Researcher: The target is a leucine-rich repeat domain protein from Onchocercidae, and the binder is a 66-residue minibinder.

Target sequence: MFYSEGCKNLEYLNISWCENVQSRGIQTVLQGCPKLSTLICRGCDGVAENVFSGMRDFCYELRTVNLLGCFINDDTVADLASGCSQLEYLCLSSCTQITDRALIALANGCHRLKDLELAGCSLLTDHGFGVLAKNCHELERMDLEDCSLLTDVTLDNLSKGCPCLLNLV

Starting design: GAYRTRKELIKELMSLRDELRRLRAEGRSPEEIAVVQQRFDEVKAQVMAYEAAFDKIGWAEARAAG

Computed backbone of the complex, before any changes:
Amino acid sequence: MFYSEGCKNLEYLNISWCENVQSRGIQTVLQGCPKLSTLICRGCDGVAENVFSGMRDFCYELRTVNLLGCFINDDTVADLASGCSQLEYLCLSSCTQITDRALIALANGCHRLKDLELAGCSLLTDHGFGVLAKNCHELERMDLEDCSLLTDVTLDNLSKGCPCLLNLV
Amino acid sequence: GAYRTRKELIKELMSLRDELRRLRAEGRSPEEIAVVQQRFDEVKAQVMAYEAAFDKIGWAEARAAG
Repeated sequence: MFYSEGCKNLEYLNISWCENVQSRGIQTVLQGCPKLSTLICRGCDGVAENVFSGMRDFCYELRTVNLLGCFINDDTVADLASGCSQLEYLCLSSCTQITDRALIALANGCHRLKDLELAGCSLLTDHGFGVLAKNCHELERMDLEDCSLLTDVTLDNLSKGCPCLLNLV
Repeated sequence: GAYRTRKELIKELMSLRDELRRLRAEGRSPEEIAVVQQRFDEVKAQVMAYEAAFDKIGWAEARAAG
């Protein structure tokens, strides 16, 4: 159907595992729903790497974003970070194409991050987490399960830069 | 049967999705694809049941613990 008047009050959208959701649909919601604070799109195969490409020109009020298992890359995360400075929770678990460039983008744009889930993002290294720890001091929870390239250097950087950390997996 | 965690189910679901993409790229028969698709749908249903219960309880623990 279509967007309509209802979209301008929408605050919460969960469309996880919807095979027929495409990037255009998400873009329509982002453009038409200025109050949207929570976007959950786990495993939406139709979500392409350019889904957030228009966000650089806007200051979105998104606080919670879950993209578990989506086919996104570093540019996707950079676009998201450029528009969502209020982001508190981000899940990129099983987004296996992202690298330290994504972490650097989050470090530059999302200083209010509290929860960050990166399980299975096996391309991430100590370098990216070092930059993240120096810029995202409000982190309370991190899921790093299966980030197999990390060493004790990341634990040291997090201990120095993230004093609010309560839970690290 | 053994109890399975949400994380274990998600890992299996992602593996099945990758297998489906590979089979389609290789041009495998609809019958072969349908077998894997059925397993994917079964695991997806279990993940969604976990997420529905999980989302209803809320992740207030994450917010409250901060």

How does the binder sit?

Modeller: Its first two helices lie against the target's strands and loops. Binder Leu13, Met14, Lys44, Val47, Met48 and Glu51 surround target Trp17. Binder Lys7 and Lys11 pair with an acidic patch of target Asp143, Glu145 and Asp146, while binder Arg17 reaches target Asp45, and binder Glu51 and Asp55 meet target Arg42. Every structure and binding outcome here is computed, not measured.

Researcher: Does Ala60 to Glu, in the binder's third helix, reduce affinity?

Modeller: No, predicted affinity stays about the same. Neither side chain makes a lasting contact with the target, so the added charge seems to have nothing to act on. The starting design remains the template, our best so far.

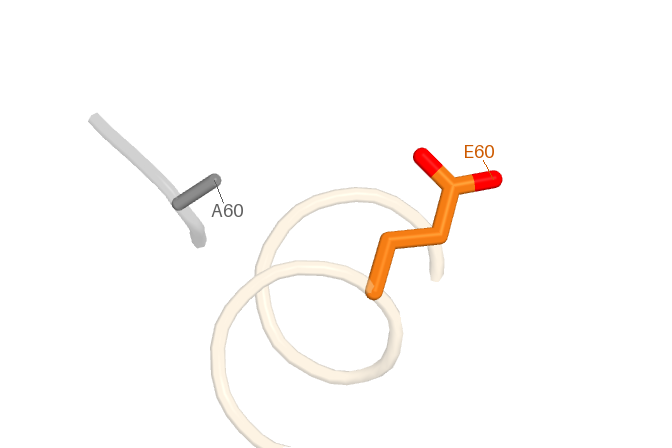
Ala60 to Glu, with the old binder overlaid on the new pose, the old side chain gray and the new one orange; target residues, blue in close-ups, are too distant to appear. Dashes in these pictures mark polar contacts in a single prediction; the text follows the consensus of the predictions, so the two can differ.

Researcher: Is Arg17 to Asn, in the first helix, a gain, a loss or neutral?

Modeller: A predicted loss. The arginine forms a salt bridge with target Asp45, hydrogen-bonds to the backbone of Gly69 and rests against Phe71. The mutant has no reliable placement, but short, uncharged asparagine probably cannot cover those roles.

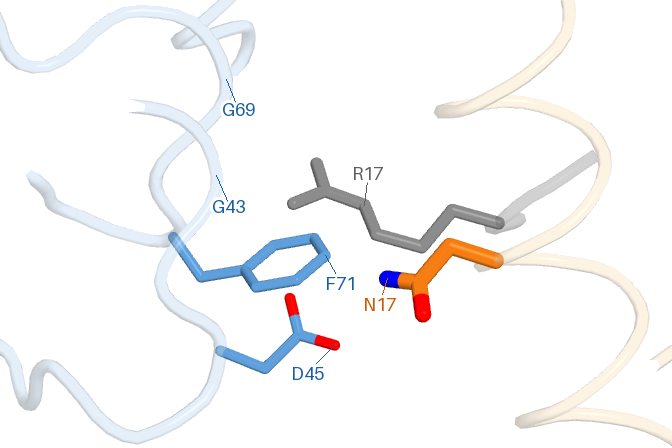
Arg17 to Asn, near target Asp45, Gly69 and Phe71.

Researcher: Would swapping the template for Ile10 to Gln, also in the first helix, improve our hit?

Modeller: Yes, a predicted improvement, and it becomes the template. Isoleucine touches target Leu68, while the longer glutamine also reaches Trp17. The pose shifts: binder Tyr3 gains a hydrogen bond to target Asp143, and binder Arg4 pairs with target Glu145. Binder Arg6 leaves the like-charged target Arg42, though binder Lys44 loses its salt bridge to target Glu19. The benefit may come from this wider resettling.

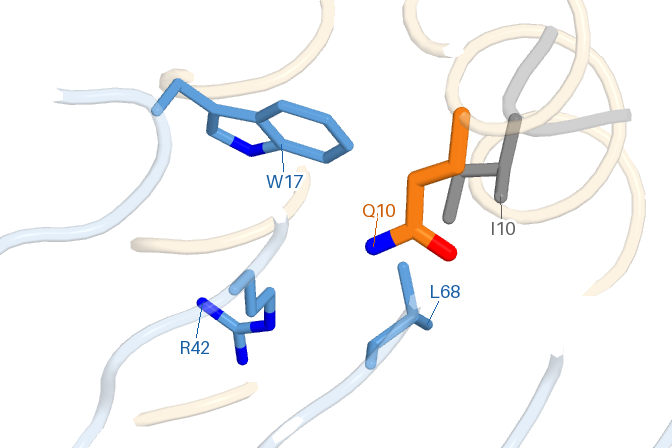
Ile10 to Gln, near target Trp17, Arg42 and Leu68.

Researcher: Does Glu51 to Lys, in the second helix, reduce affinity?

Modeller: Yes, predicted affinity falls sharply. The glutamate lies against target Trp17 and Arg42, hydrogen-bonding to the first and forming a salt bridge with the second. The mutant's pose is uncertain, but lysine would replace that attraction with repulsion and could not accept the hydrogen bond.

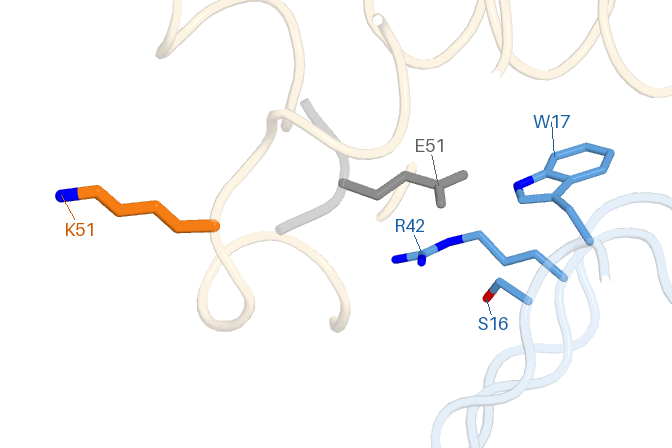
Glu51 to Lys, overlaid on the template's pose near target Trp17 and Arg42.

Researcher: How would you label Tyr3 to Phe, Arg17 to Tyr and Glu51 to Asp together?

Modeller: A large predicted loss, with no dependable pose. Phenylalanine lacks the hydroxyl that bonds to target Asp143, tyrosine removes the positive charge beside target Asp45, and aspartate may be too short to engage both target Trp17 and Arg42. Any of these could contribute.

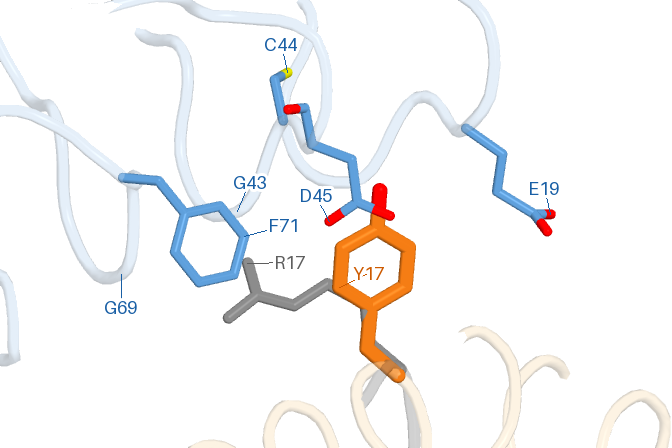
Arg17 to Tyr, overlaid on the template's pose near target Asp45, Gly69 and Phe71.

Researcher: Would Arg17 to Ser alone give us a better hit?

Modeller: No, a predicted setback. Serine hydrogen-bonds to target Asp45, but gives up arginine's contacts with Phe71 and the Gly69 backbone. As with asparagine, a small polar group seems unable to span this site.

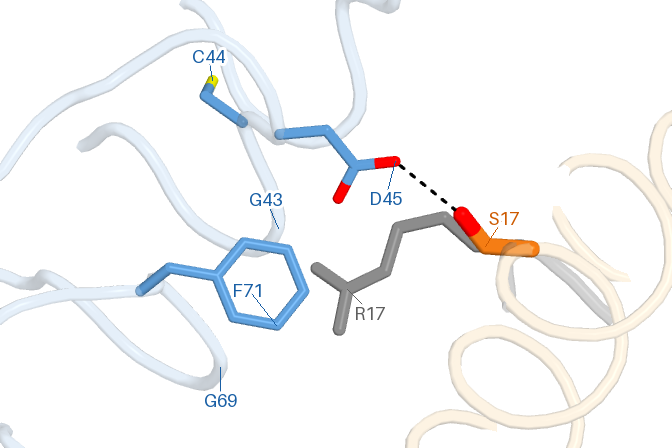
Arg17 to Ser, near target Asp45, Gly69 and Phe71.

Researcher: Do Tyr3 to Gln, Arg17 to Tyr and Phe40 to Leu weaken binding?

Modeller: Yes, greatly, according to the prediction. In the template, Tyr3 bonds to target Asp143, Arg17 spans target Asp45, Gly69 and Phe71, and Phe40, on the second helix, leans on target Glu19. The mutant cannot be placed with confidence. Tyrosine at 17 is a suspect again, but it never appears alone.

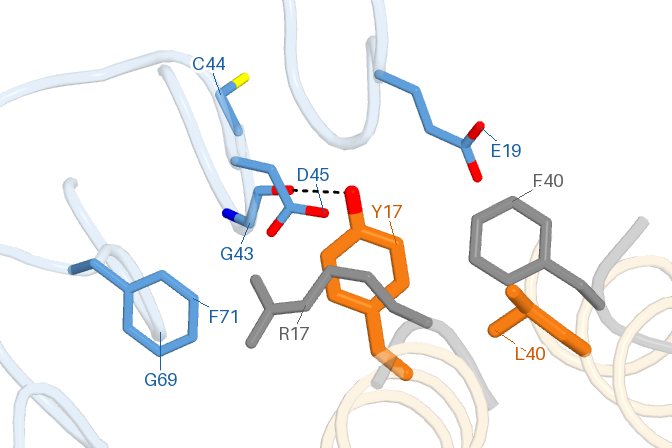
Arg17 to Tyr and Phe40 to Leu, with target Glu19, Asp45, Gly69 and Phe71.

Researcher: Gain, loss or neutral for Lys7 to His, Arg17 to Asp and Lys44 to Val?

Modeller: A large predicted loss, without a trustworthy pose. Mostly neutral histidine is unlikely to keep Lys7's salt bridges to target Asp143 and Glu145, and aspartate at 17 would face the like-charged target Asp45. Valine cannot make Lys44's hydrogen bond to the backbone of target Trp17. These effects cannot be separated.

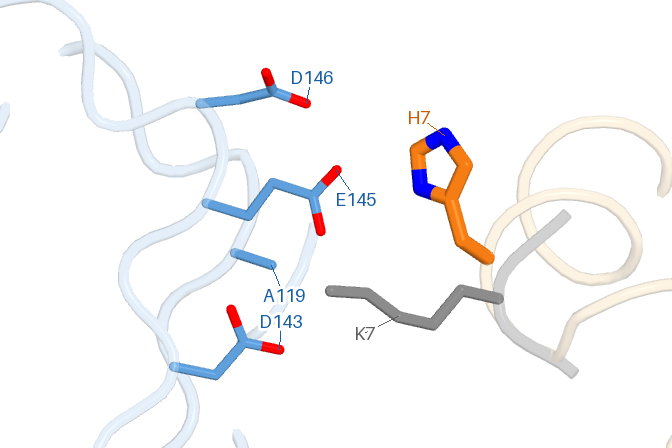
Lys7 to His, overlaid on the template's pose near target Asp143, Glu145 and Asp146.

Researcher: Would Arg6 to Lys, Lys44 to Ile and Arg63 to Lys improve on the template?

Modeller: No, the prediction is a setback. Isoleucine still touches target Trp17 but loses the backbone hydrogen bond. The new lysines lose Arg6's faint contact with target Glu117 and Arg63's contact with target Val169, and binder Arg4 parts from target Glu145. Several modest losses may add up.

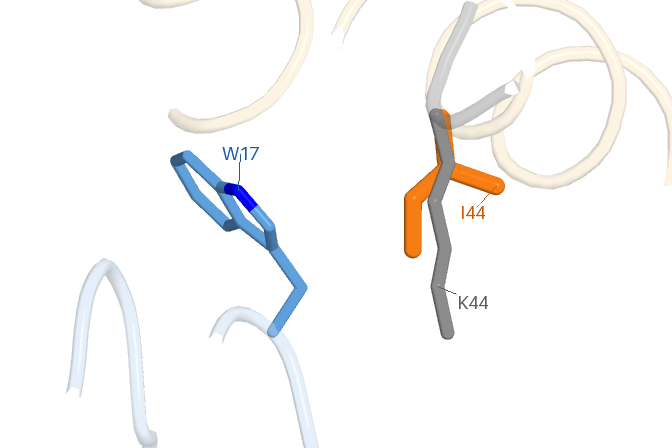
Lys44 to Ile, beside target Trp17.

Researcher: Do Arg4 to Tyr, Arg21 to His and Glu51 to Trp lower affinity?

Modeller: Yes, the predicted drop is large. Tyrosine loses Arg4's salt bridge to target Glu145. Histidine hydrogen-bonds to target Asp45, where Arg21 has a salt bridge and also touches Phe71. Tryptophan lies against target Trp17, Arg42 and Leu68, but lacks glutamate's charge pairing and hydrogen bond. Added aromatic contact, even with binder Lys11 now reaching target Glu145, apparently does not repay these losses.

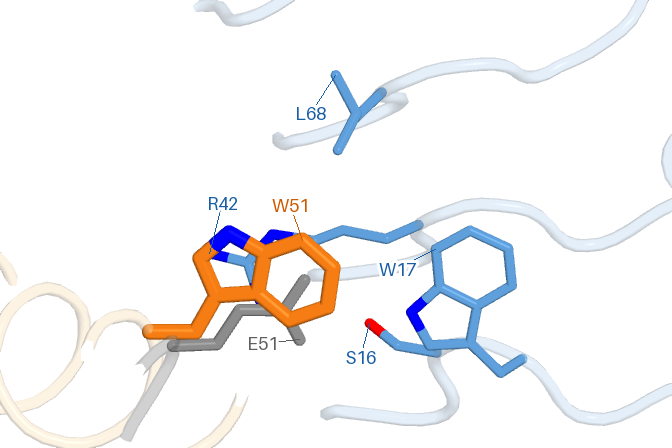
Glu51 to Trp, near target Trp17, Arg42 and Leu68.

Researcher: What label fits Arg21 to Leu, Asp41 to Glu and Lys44 to Phe?

Modeller: A predicted loss. Leucine stays against target Asp45 and Phe71 without the salt bridge, and phenylalanine stays against target Trp17 without the backbone hydrogen bond. Position 41 no longer crowds the like-charged target Glu19, but binder Gln37 and Phe40 lose their contacts there too. The lost polar interactions plausibly outweigh that relief.

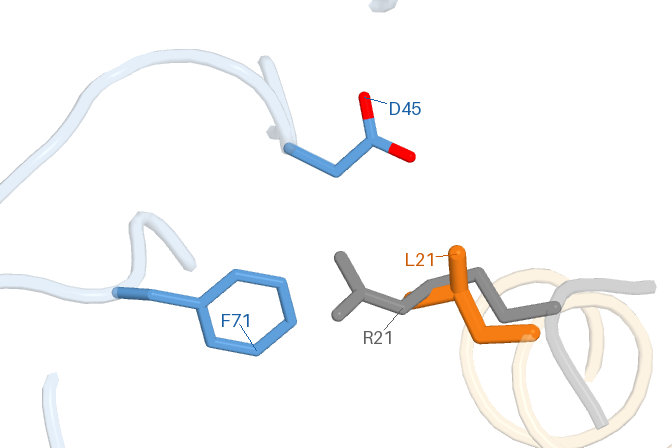
Arg21 to Leu, near target Asp45 and Phe71.

Researcher: Would Arg6 to Trp, Gln10 to Ile and Ala60 to Glu improve our hit?

Modeller: Yes, a large predicted improvement, and this is the new template. Where Arg6 only grazes target Glu117, tryptophan settles against target Leu68. The restored Ile10 touches target Trp17 and Leu68, as glutamine does. Position 60 trades contact with target Arg141 for a place near the like-charged Asp115, which hardly explains a gain.

The pose shifts too: binder Lys11 pairs with target Glu145 and binder Lys44 with target Glu19, while binder Tyr3 loses its hydrogen bond. Covering Leu68 with a large nonpolar ring is a plausible cause, though no mutant isolates it.

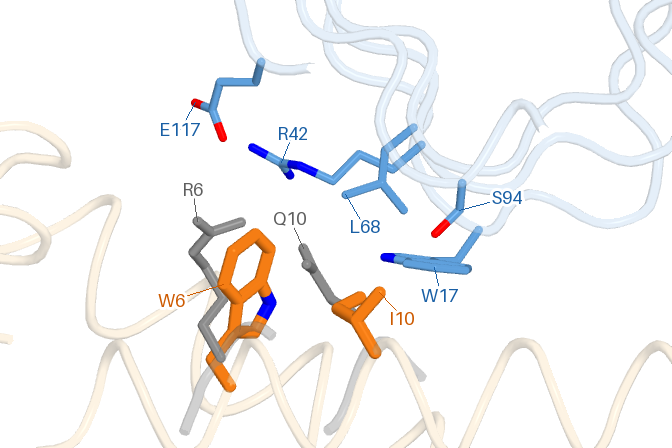
Gln10 to Ile and Arg6 to Trp, with target Trp17, Arg42, Leu68 and Glu117.

Researcher: Does Arg63 to Phe, in the third helix, reduce affinity?

Modeller: Yes, it is predicted to. In this template the arginine forms salt bridges with target Asp115 and Glu117, despite lying against the positive Arg141. Phenylalanine touches target Arg141 and Asn167 but cannot pair with the acids, suggesting that their attraction outweighs the nearby repulsion.

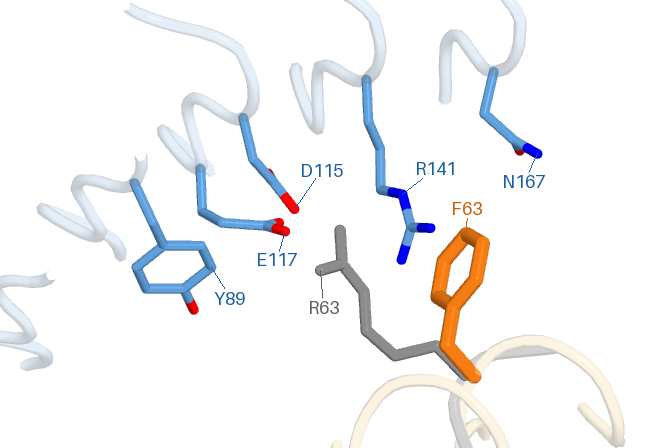
Arg63 to Phe, near target Asp115, Glu117, Arg141 and Asn167.

Researcher: Is Glu8 to Thr with Arg21 to Tyr and Glu51 to Ile a gain, a loss or neutral?

Modeller: A predicted loss. Threonine removes a negative charge near target Glu145, and tyrosine keeps contact with target Phe71 while adding a hydrogen bond to Asp45, both seemingly helpful. Isoleucine, however, only touches target Arg42, losing the salt bridge and all contact with Trp17. Binder Trp59 also leaves target Arg42. Position 51 is the likeliest cause, though that is an inference.

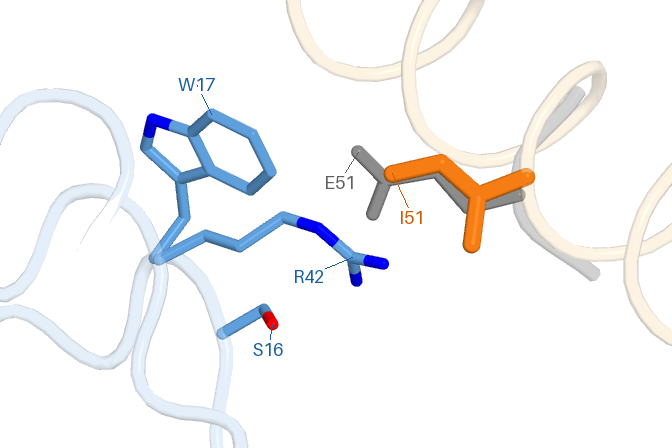
Glu51 to Ile, near target Trp17 and Arg42.

Researcher: Would Arg17 to Met be a better hit than the template?

Modeller: No, a predicted setback. Methionine only brushes target Asp45 and Gly69, losing arginine's salt bridge, backbone hydrogen bond and Phe71 contact. Binder Arg21 takes over the pairing with target Asp45, apparently without making up the difference. Length alone seems insufficient here: the site appears to suit arginine's charged, hydrogen-bonding tip.

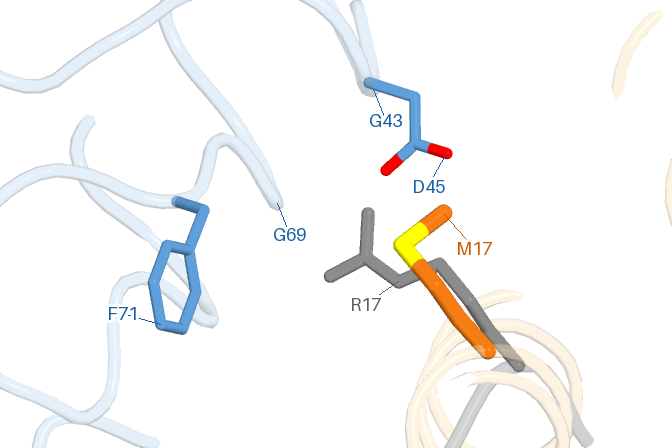
Arg17 to Met, near target Asp45, Gly69 and Phe71.

Researcher: Does Val36 to Leu, in the second helix, cost any affinity?

Modeller: No, predicted affinity is essentially unchanged. Neither residue steadily touches the target, and both are nonpolar. The template keeps valine.

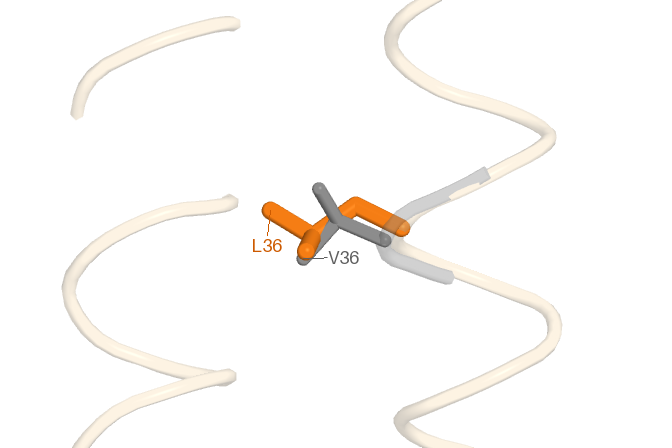
Val36 to Leu, with no target residue close enough to draw.

Researcher: And the label for Tyr3 to Ile, early in the first helix?

Modeller: A predicted loss. Tyrosine only skims target Glu117 in this template, and isoleucine makes no lasting contact. Binder Arg63 also loses its salt bridge to target Asp115, so the effect may be indirect. The local contacts do not explain it well.

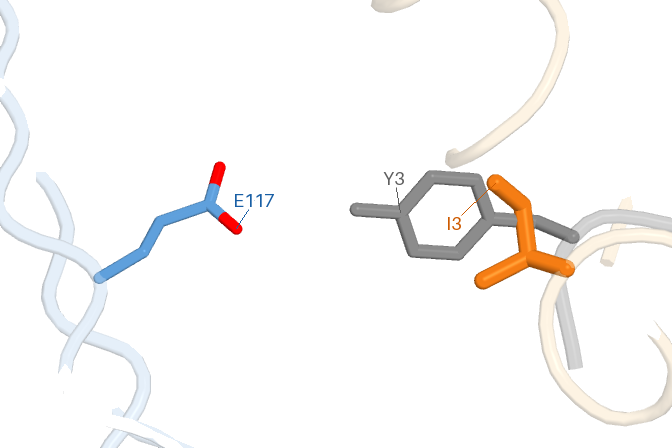
Tyr3 to Ile, near target Glu117.

Researcher: Which design is best overall?

Modeller: The template from Arg6 to Trp, Gln10 to Ile and Ala60 to Glu. Its predicted binding is far better than the starting design's, and its interface is modelled with confidence. With position 10 back to isoleucine, it differs from the start only by Trp6 and Glu60. Glu60 alone is predicted to be neutral, which points toward Trp6, although the two could act together.

Final design: GAYRTWKELIKELMSLRDELRRLRAEGRSPEEIAVVQQRFDEVKAQVMAYEAAFDKIGWEEARAAG

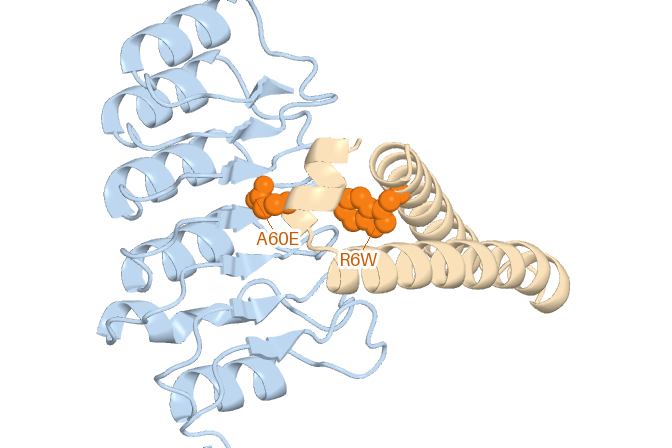
The final complex, with the target pale blue, the binder pale orange and the side chains that differ from the start as orange spheres.

Researcher: So what does this target want from a binder?

Modeller: The predictions favor a largely nonpolar cover over target Trp17 and Leu68. Binder Ile10, Leu13, Met14, Val47 and Met48 surround the first, and Trp6 joins Ile10 over the second. Glutamine also suits position 10, at least alongside Arg6.

Around that cover, they favor long side chains with matching charges. The clearest cases are binder Arg17 at target Asp45, Gly69 and Phe71, binder Glu51 at target Trp17 and Arg42, and binder Arg63 at target Asp115 and Glu117. Binder Arg4, Lys7 and Lys11 suit the target's acidic patch, and binder Lys44 suits target Trp17 and Glu19, though these are changed only in combinations, or not at all. Tyrosine is preferred to isoleucine at binder position 3, while 36 tolerates leucine.

The predictions argue against a positive charge facing target Arg42, against shortening or neutralizing binder Arg17, and against trading the salt bridges at binder positions 51 and 63 for nonpolar bulk.